Mutating a minibinder against glutathione peroxidase

The target was a glutathione peroxidase from Solanales.

Target sequence: MGASKSVPQKSIHEFTVKDIKGKDVDLSMYKGNVLLVVNVASKCGFTSTNYTQLTQLYNQYKDKGFEVLAFPCNQFLKQEPGTSQEAQEFACTRFQAEYPIFQKVRVNGPDTAPVYKFLKASKRGFLGSRIKWNFTKFLVDKDGKVIHRYGSTTPPLSIKADIEKAISEN

Starting minibinder sequence: QIEEEIEEVEEQLEQDQAALVFTIRQLERLEEIIQNNEEYDEDDDPFDILFNLILEIRVLRRRIRRRRRRLRRLRLRRRLQ

A model of the two together, with the target as the first chain:
Amino acid sequence: MGASKSVPQKSIHEFTVKDIKGKDVDLSMYKGNVLLVVNVASKCGFTSTNYTQLTQLYNQYKDKGFEVLAFPCNQFLKQEPGTSQEAQEFACTRFQAEYPIFQKVRVNGPDTAPVYKFLKASKRGFLGSRIKWNFTKFLVDKDGKVIHRYGSTTPPLSIKADIEKAISEN
Amino acid sequence: QIEEEIEEVEEQLEQDQAALVFTIRQLERLEEIIQNNEEYDEDDDPFDILFNLILEIRVLRRRIRRRRRRLRRLRLRRRLQ
Repeated sequence: MGASKSVPQKSIHEFTVKDIKGKDVDLSMYKGNVLLVVNVASKCGFTSTNYTQLTQLYNQYKDKGFEVLAFPCNQFLKQEPGTSQEAQEFACTRFQAEYPIFQKVRVNGPDTAPVYKFLKASKRGFLGSRIKWNFTKFLVDKDGKVIHRYGSTTPPLSIKADIEKAISEN
Repeated sequence: QIEEEIEEVEEQLEQDQAALVFTIRQLERLEEIIQNNEEYDEDDDPFDILFNLILEIRVLRRRIRRRRRRLRRLRLRRRLQ
């Protein structure tokens, strides 16, 4: 029995994460919102496109019950080497990211953040549950259930139809 | 109008070309790490890293080609004004 088979959490809302200052943020505050959860990096070939389009999605849907939750991660070729604060400043100043950017996390291995253990268990990607690269995306419905997973090459704007469908559902 | 569109595409093309150069340098860095047995994250698979860098390069090259075609069409339209 190598992997956990239990269903310990039913919703992303059951998790607490840390903001860039290390303060606890209870994700239950996002009940009723559709969430796009993304691991991010500032030094990736996909960085400019992803941040630009994440900001566009946020601005288009933020008043309709939608939020982007960004988690910096340095696991993929050390493409996010700085502090969590530096990652947030980069996104805010270069790409006008006004959506939440949290403390850096690990997304693979034994020290995977609990929220990422939940996300990965809920939706498998190409060749398993492991996060394969920067800018892997999870769409989460209003009840905190993971409904879609997208790889690094999926541009954020291509997710618009799925976001709109999730927003319109109760 | 056409002049503004040309400038926008030129800027986007420059950004994509810079991203491509950076991504190729990352691939070269990966090759050095592997060749020299340098430390990298124990939870990472170097073949997954390689695959994703190659994928980044392919996507960026395709996007650059599209922007070059767009730019050629815009410049022709400007000439025919």

All structures and changes in binding described here came from a computational model, and none was observed in an experiment.

The first candidate carried V59->H, in the binder's second helix, and was superior to the starting design by the score. Valine had only rested against the target's F46. Histidine kept that contact and also reached the target's T49, forming a hydrogen bond, so a polar ring seemed to suit a spot between an aromatic side chain and a hydroxyl. Elsewhere, the binder's E56 settled against the target's C44 and G45, while the binder's D41 lost a salt bridge to the target's R106. This candidate became the template.

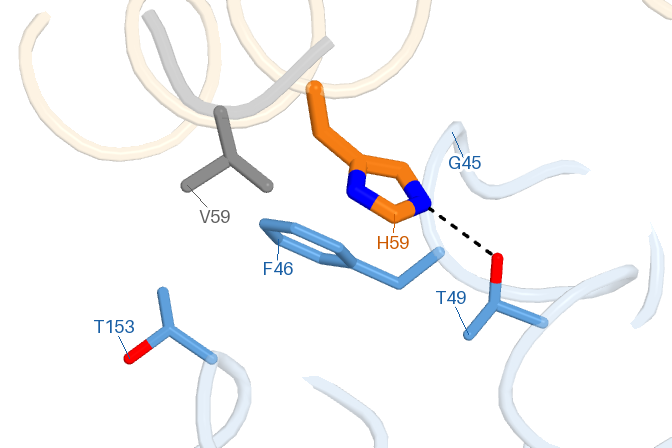
V59->H beside the target's G45, F46, T49 and T153, with the old side chain in gray, the new one in orange and target residues in blue. Here and below, any dashes link polar atoms that lie close in one sampled model; the description keeps to bonds found in a majority of the models.

Q15->E in the first helix and I49->V in the second together proved superior to the template by the score. Q15 had only grazed the target's R94, whereas the negatively charged glutamate formed a salt bridge with it. The smaller valine kept isoleucine's hydrophobic contacts with the target's L77 and W133. The salt bridge was the likelier source of the gain, although neither mutation was tested alone. Both were carried forward.

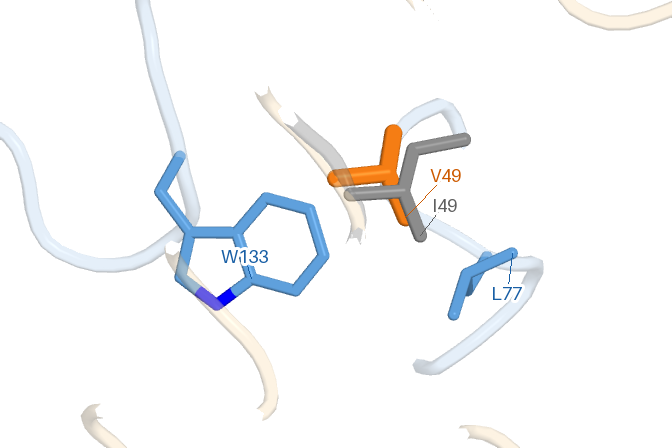
I49->V beside the target's L77 and W133.

With L76->R and L80->R, the next candidate was about level with the template. Both positions lay near the end of the second helix, and neither held a lasting contact with the target before or after. Added charge so far from the interface apparently mattered little, and the template was kept.

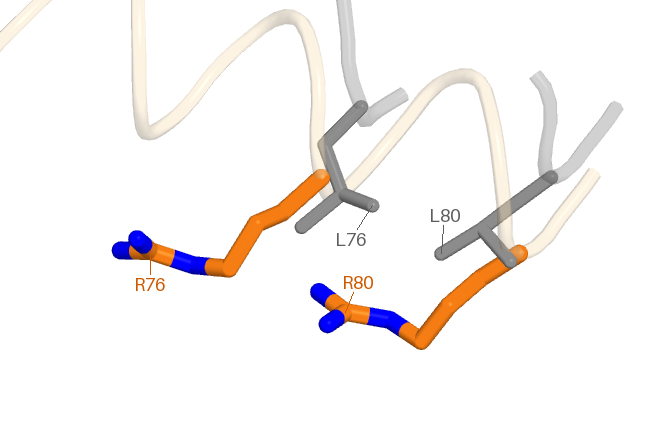
L76->R and L80->R, with no target residue near enough to draw.

A candidate combining A19->L, L53->F and E56->D was far inferior by the score, and the model could not place it reliably. In the template, A19 had no regular target contact and L53 lay against the target's L77. E56 nestled among the target's C44, G45, F46 and W133, hydrogen bonding to the G45 backbone and to W133. Either added bulk or a shortened acid could have spoiled the fit.

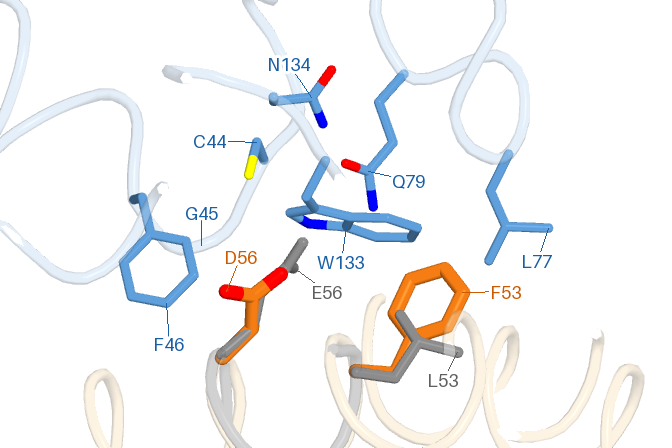
E56->D and L53->F laid onto the template's pose, near the target's C44, G45, F46, L77 and W133.

Pairing Q26->K with E56->D also gave a far inferior candidate with no dependable pose. Q26, in the first helix, had leaned on the target's L77 and hydrogen bonded to its Q79. Suspicion fell on the mutation shared with the previous candidate, since aspartate has glutamate's charge but is one carbon shorter and might not reach the same partners.

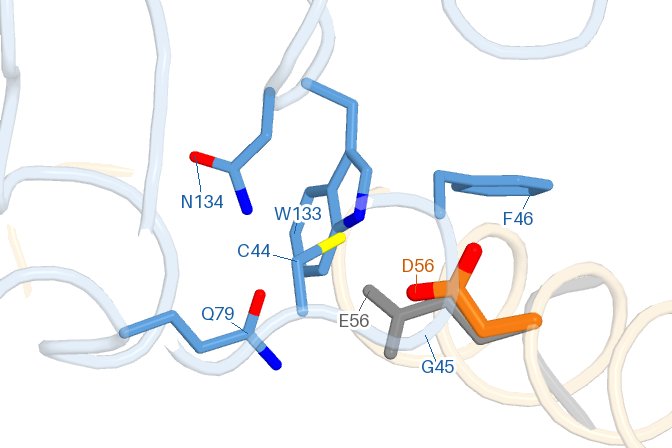
E56->D laid onto the template's pose, near the target's C44, G45, F46 and W133.

By the score, N52->Y with R63->Q, both in the second helix, was superior. Asparagine had hydrogen bonded to the backbone of the target's K132 and touched W133. Tyrosine gave up the bond but lay against both residues, plausibly because a broad ring covers a lysine's hydrocarbon stem and a tryptophan well. Glutamine at 63 kept arginine's hydrogen bond to the target's T49 but not the one to S48, and the binder's D44 lost a salt bridge to the target's R130. Both mutations entered the template, their contributions unseparated.

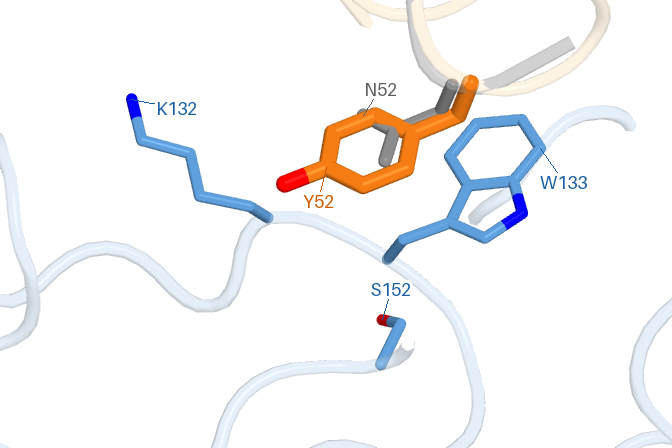
N52->Y beside the target's K132, W133 and S152.

The candidate with T23->R, E56->W and L60->H was far inferior, and its placement was uncertain. The binder's T23 had brushed the target's G45, L60 had rested on it, and E56 had bonded to its backbone. All three replacements probably crowded the same stretch of target loop, and tryptophan also lacked the carboxylate that had accepted hydrogen bonds.

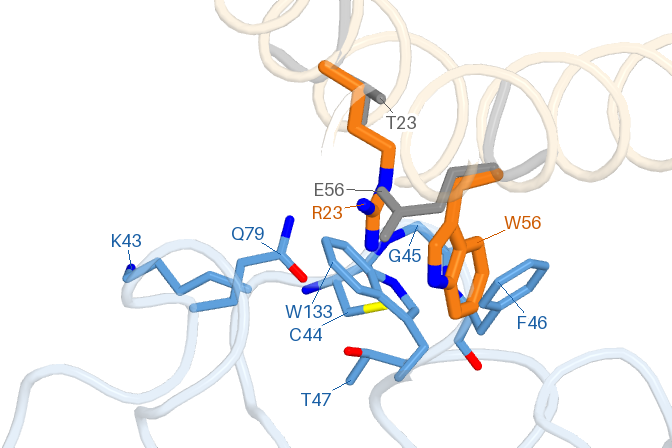
E56->W and T23->R laid onto the template's pose, near the target's C44, G45, F46 and W133.

On its own, A19->L was far inferior by the score and left no trustworthy pose. This first-helix alanine had made no persistent target contact, so lost contacts could not explain the result. Leucine may have been too large for the space near the target's C44 and G45, or may have disturbed the binder's own packing.

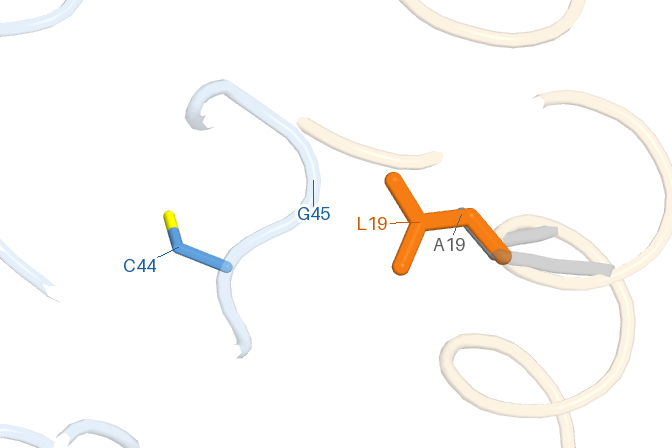
A19->L laid onto the template's pose, near the target's C44 and G45.

F22->L, D43->E and L53->Y made another far inferior candidate that the model could not position with confidence. The binder's F22 had skimmed the target's K43, its loop residue D43 had formed a salt bridge with the target's R106, and its L53 had met the target's L77. An aromatic ring at 53 had now appeared twice in a large loss, but each time in company.

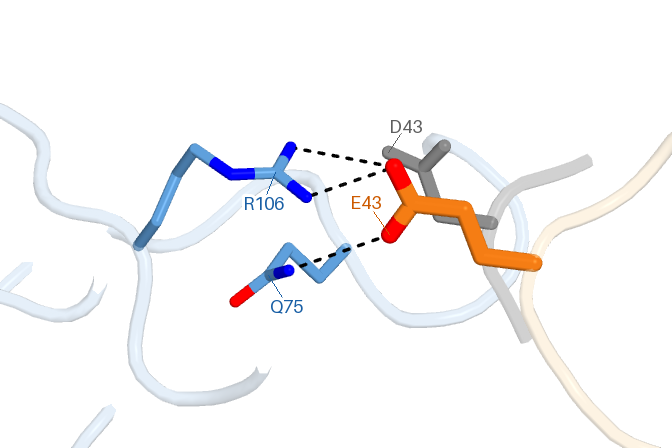
D43->E beside the target's Q75 and R106.

Next came Q26->H, L55->I and L60->A, far inferior to the template by the score. Histidine stayed on the target's L77 but lost the hydrogen bond to Q79. Isoleucine sat more firmly on the target's F46 and T153 than leucine had, while alanine no longer reached G45. The binder's D48 also gained a salt bridge to the target's K132. Uncovering G45 may have been costly, but these mixed changes did not clearly account for so large a drop.

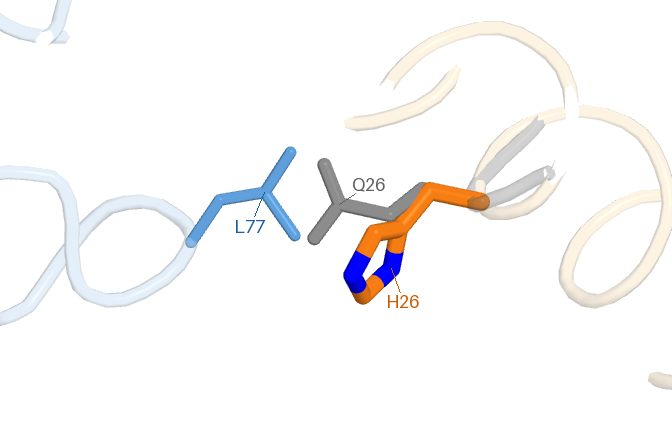
Q26->H beside the target's L77, with the old binder laid onto the new pose.

The combination of D44->E and L55->F was far inferior as well, and the binder shifted on the target. In the binder's loop, D44 had only lightly touched the target, whereas glutamate engaged its Q75, F76 and N108 and formed a salt bridge with R130. Phenylalanine at 55 met the target's F126 in place of F46 and T153. Meanwhile the binder's V49 and L53 came off the target's L77, and E15 parted from the target's R94. The new contacts apparently could not repay the loss of the established ones.

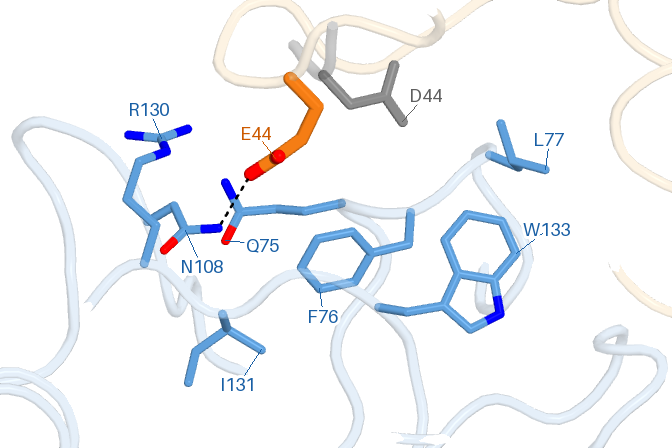
D44->E beside the target's Q75, F76, N108 and R130.

When E15->K was joined with L55->M, the candidate was far inferior by the score and had no reliable placement. Lysine put a positive charge where glutamate had paired with the target's R94, which plausibly turned attraction into repulsion. Methionine replaced a leucine with only marginal contacts to the target's F46 and T153, and its share in the loss was unknown.

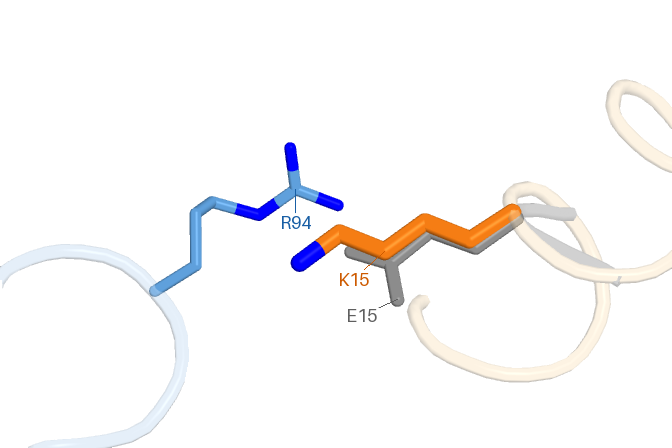
E15->K laid onto the template's pose, near the target's R94.

A candidate bearing E11->R, V21->P and D44->G was superior by the score. In the first helix, E11 had held no regular contact, while arginine lay against the target's R94 despite their like charges. Position 21 stayed clear of the target, and glycine gave up D44's faint contacts with the target's Q75, F76, L77 and W133. Salt bridges appeared from the binder's E8 to the target's R94 and from the binder's D48 to the target's K132. These may have helped, but the contacts offered no clear explanation, particularly for a proline in a helix. All three mutations joined the template.

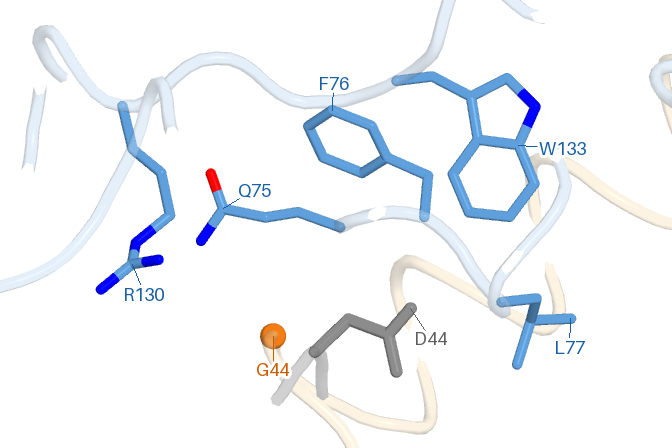
D44->G beside the target's Q75, F76, L77, R130 and W133.

Q26->K together with E56->Q was inferior by the score. Lysine kept only a loose touch on the target's L77 and Q79. Glutamine at 56 still lay against the target's C44, G45 and F46 and bonded to the G45 backbone, but it lost both the packing and the hydrogen bond with W133. It had glutamate's length, yet a neutral amide is a weaker hydrogen bond acceptor than a carboxylate.

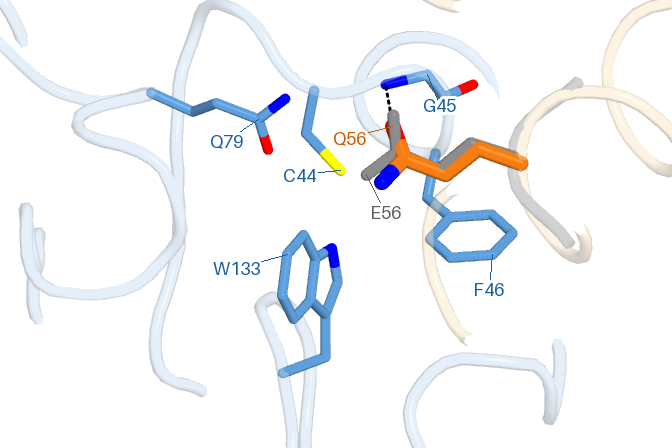
E56->Q beside the target's C44, G45, F46 and W133.

L53->F and E56->D, this time without a mutation at 19, gave a far inferior candidate whose pose was unresolved. The pair altered both the leucine on the target's L77 and the glutamate spanning its G45 and W133. Leucine at 19 was therefore not needed for a large loss.

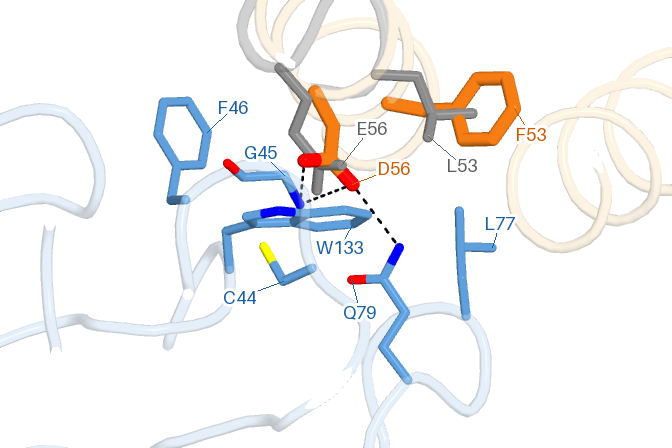
E56->D and L53->F beside the target's C44, G45, F46, L77 and W133.

E56->D alone was far inferior by the score. Aspartate still bonded to the backbone of the target's G45 and touched G45 and F46, but it lost C44 and all contact with W133. The binder's L53 gained contact with the target's W133 without making up for it. The shorter acid apparently could not bridge both sides of the site, which could account for the large loss in every candidate that carried it.

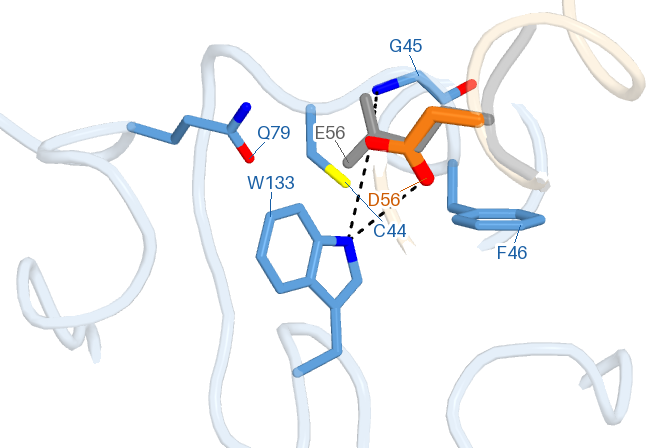
E56->D beside the target's C44, G45, F46 and W133.

With Q35->R and L53->F, the candidate was far inferior and adopted a different pose. Position 35, in the first helix, stayed away from the target with either side chain. Phenylalanine at 53 lay against the target's F46 and W133, where leucine had used L77. The ring was the likelier cause, perhaps being too bulky for the original arrangement, though it was not tested alone.

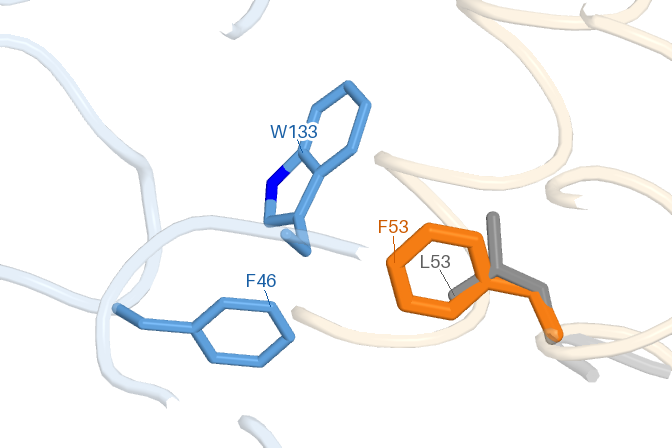
L53->F beside the target's F46 and W133, with the old binder laid onto the new pose.

By itself, Q26->K was roughly equal to the template by the score and was not adopted. Lysine kept the contact with the target's L77 and lost the hydrogen bond to Q79, while the binder's L55 settled against the target's T153. That bond thus appeared dispensable, and the earlier losses involving Q26->K more likely came from the mutations at 56.

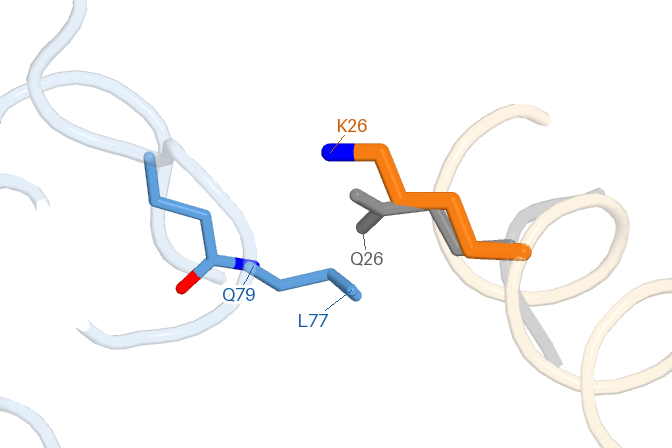
Q26->K beside the target's L77 and Q79.

The best design overall was the template carrying E11->R, Q15->E, V21->P, D44->G, I49->V, N52->Y, V59->H and R63->Q. It was far superior to the starting design by the score, and its interface was predicted with confidence.

Final sequence: QIEEEIEEVERQLEEDQAALPFTIRQLERLEEIIQNNEEYDEDGDPFDVLFYLILEIRHLRRQIRRRRRRLRRLRLRRRLQ

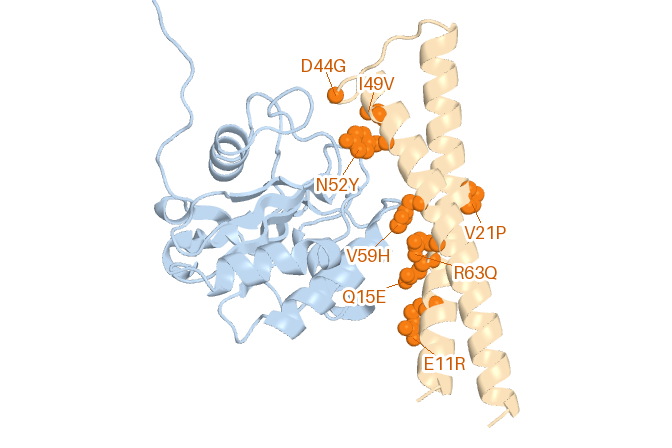
The whole final complex, with the target in pale blue, the binder in pale orange and side chains that differ from the start as orange spheres.

For this target, the predictions favored an interface centered on the binder's E56, with the length and charge to link the target's G45 backbone to W133. Around it, they favored modest aliphatic side chains at binder positions 49 and 53 against the target's L77, tyrosine at 52 against K132 and W133, leucine at 60 over G45, and histidine at 59 meeting F46 and T49. At the edges, the binder's acidic E8 and E15 paired with the target's R94, and its E42, D43 and D48 paired with the target's K78, R106 and K132, respectively. Binder position 26 accepted glutamine or lysine against the target's L77.

The predictions most clearly disfavored shortening E56 or enlarging A19 to leucine, each a large loss on its own. On less direct evidence from combined mutations, they also disfavored a neutral or bulky residue at 56, an aromatic ring at 53, a positive charge at 15 and replacement of L55 or L60.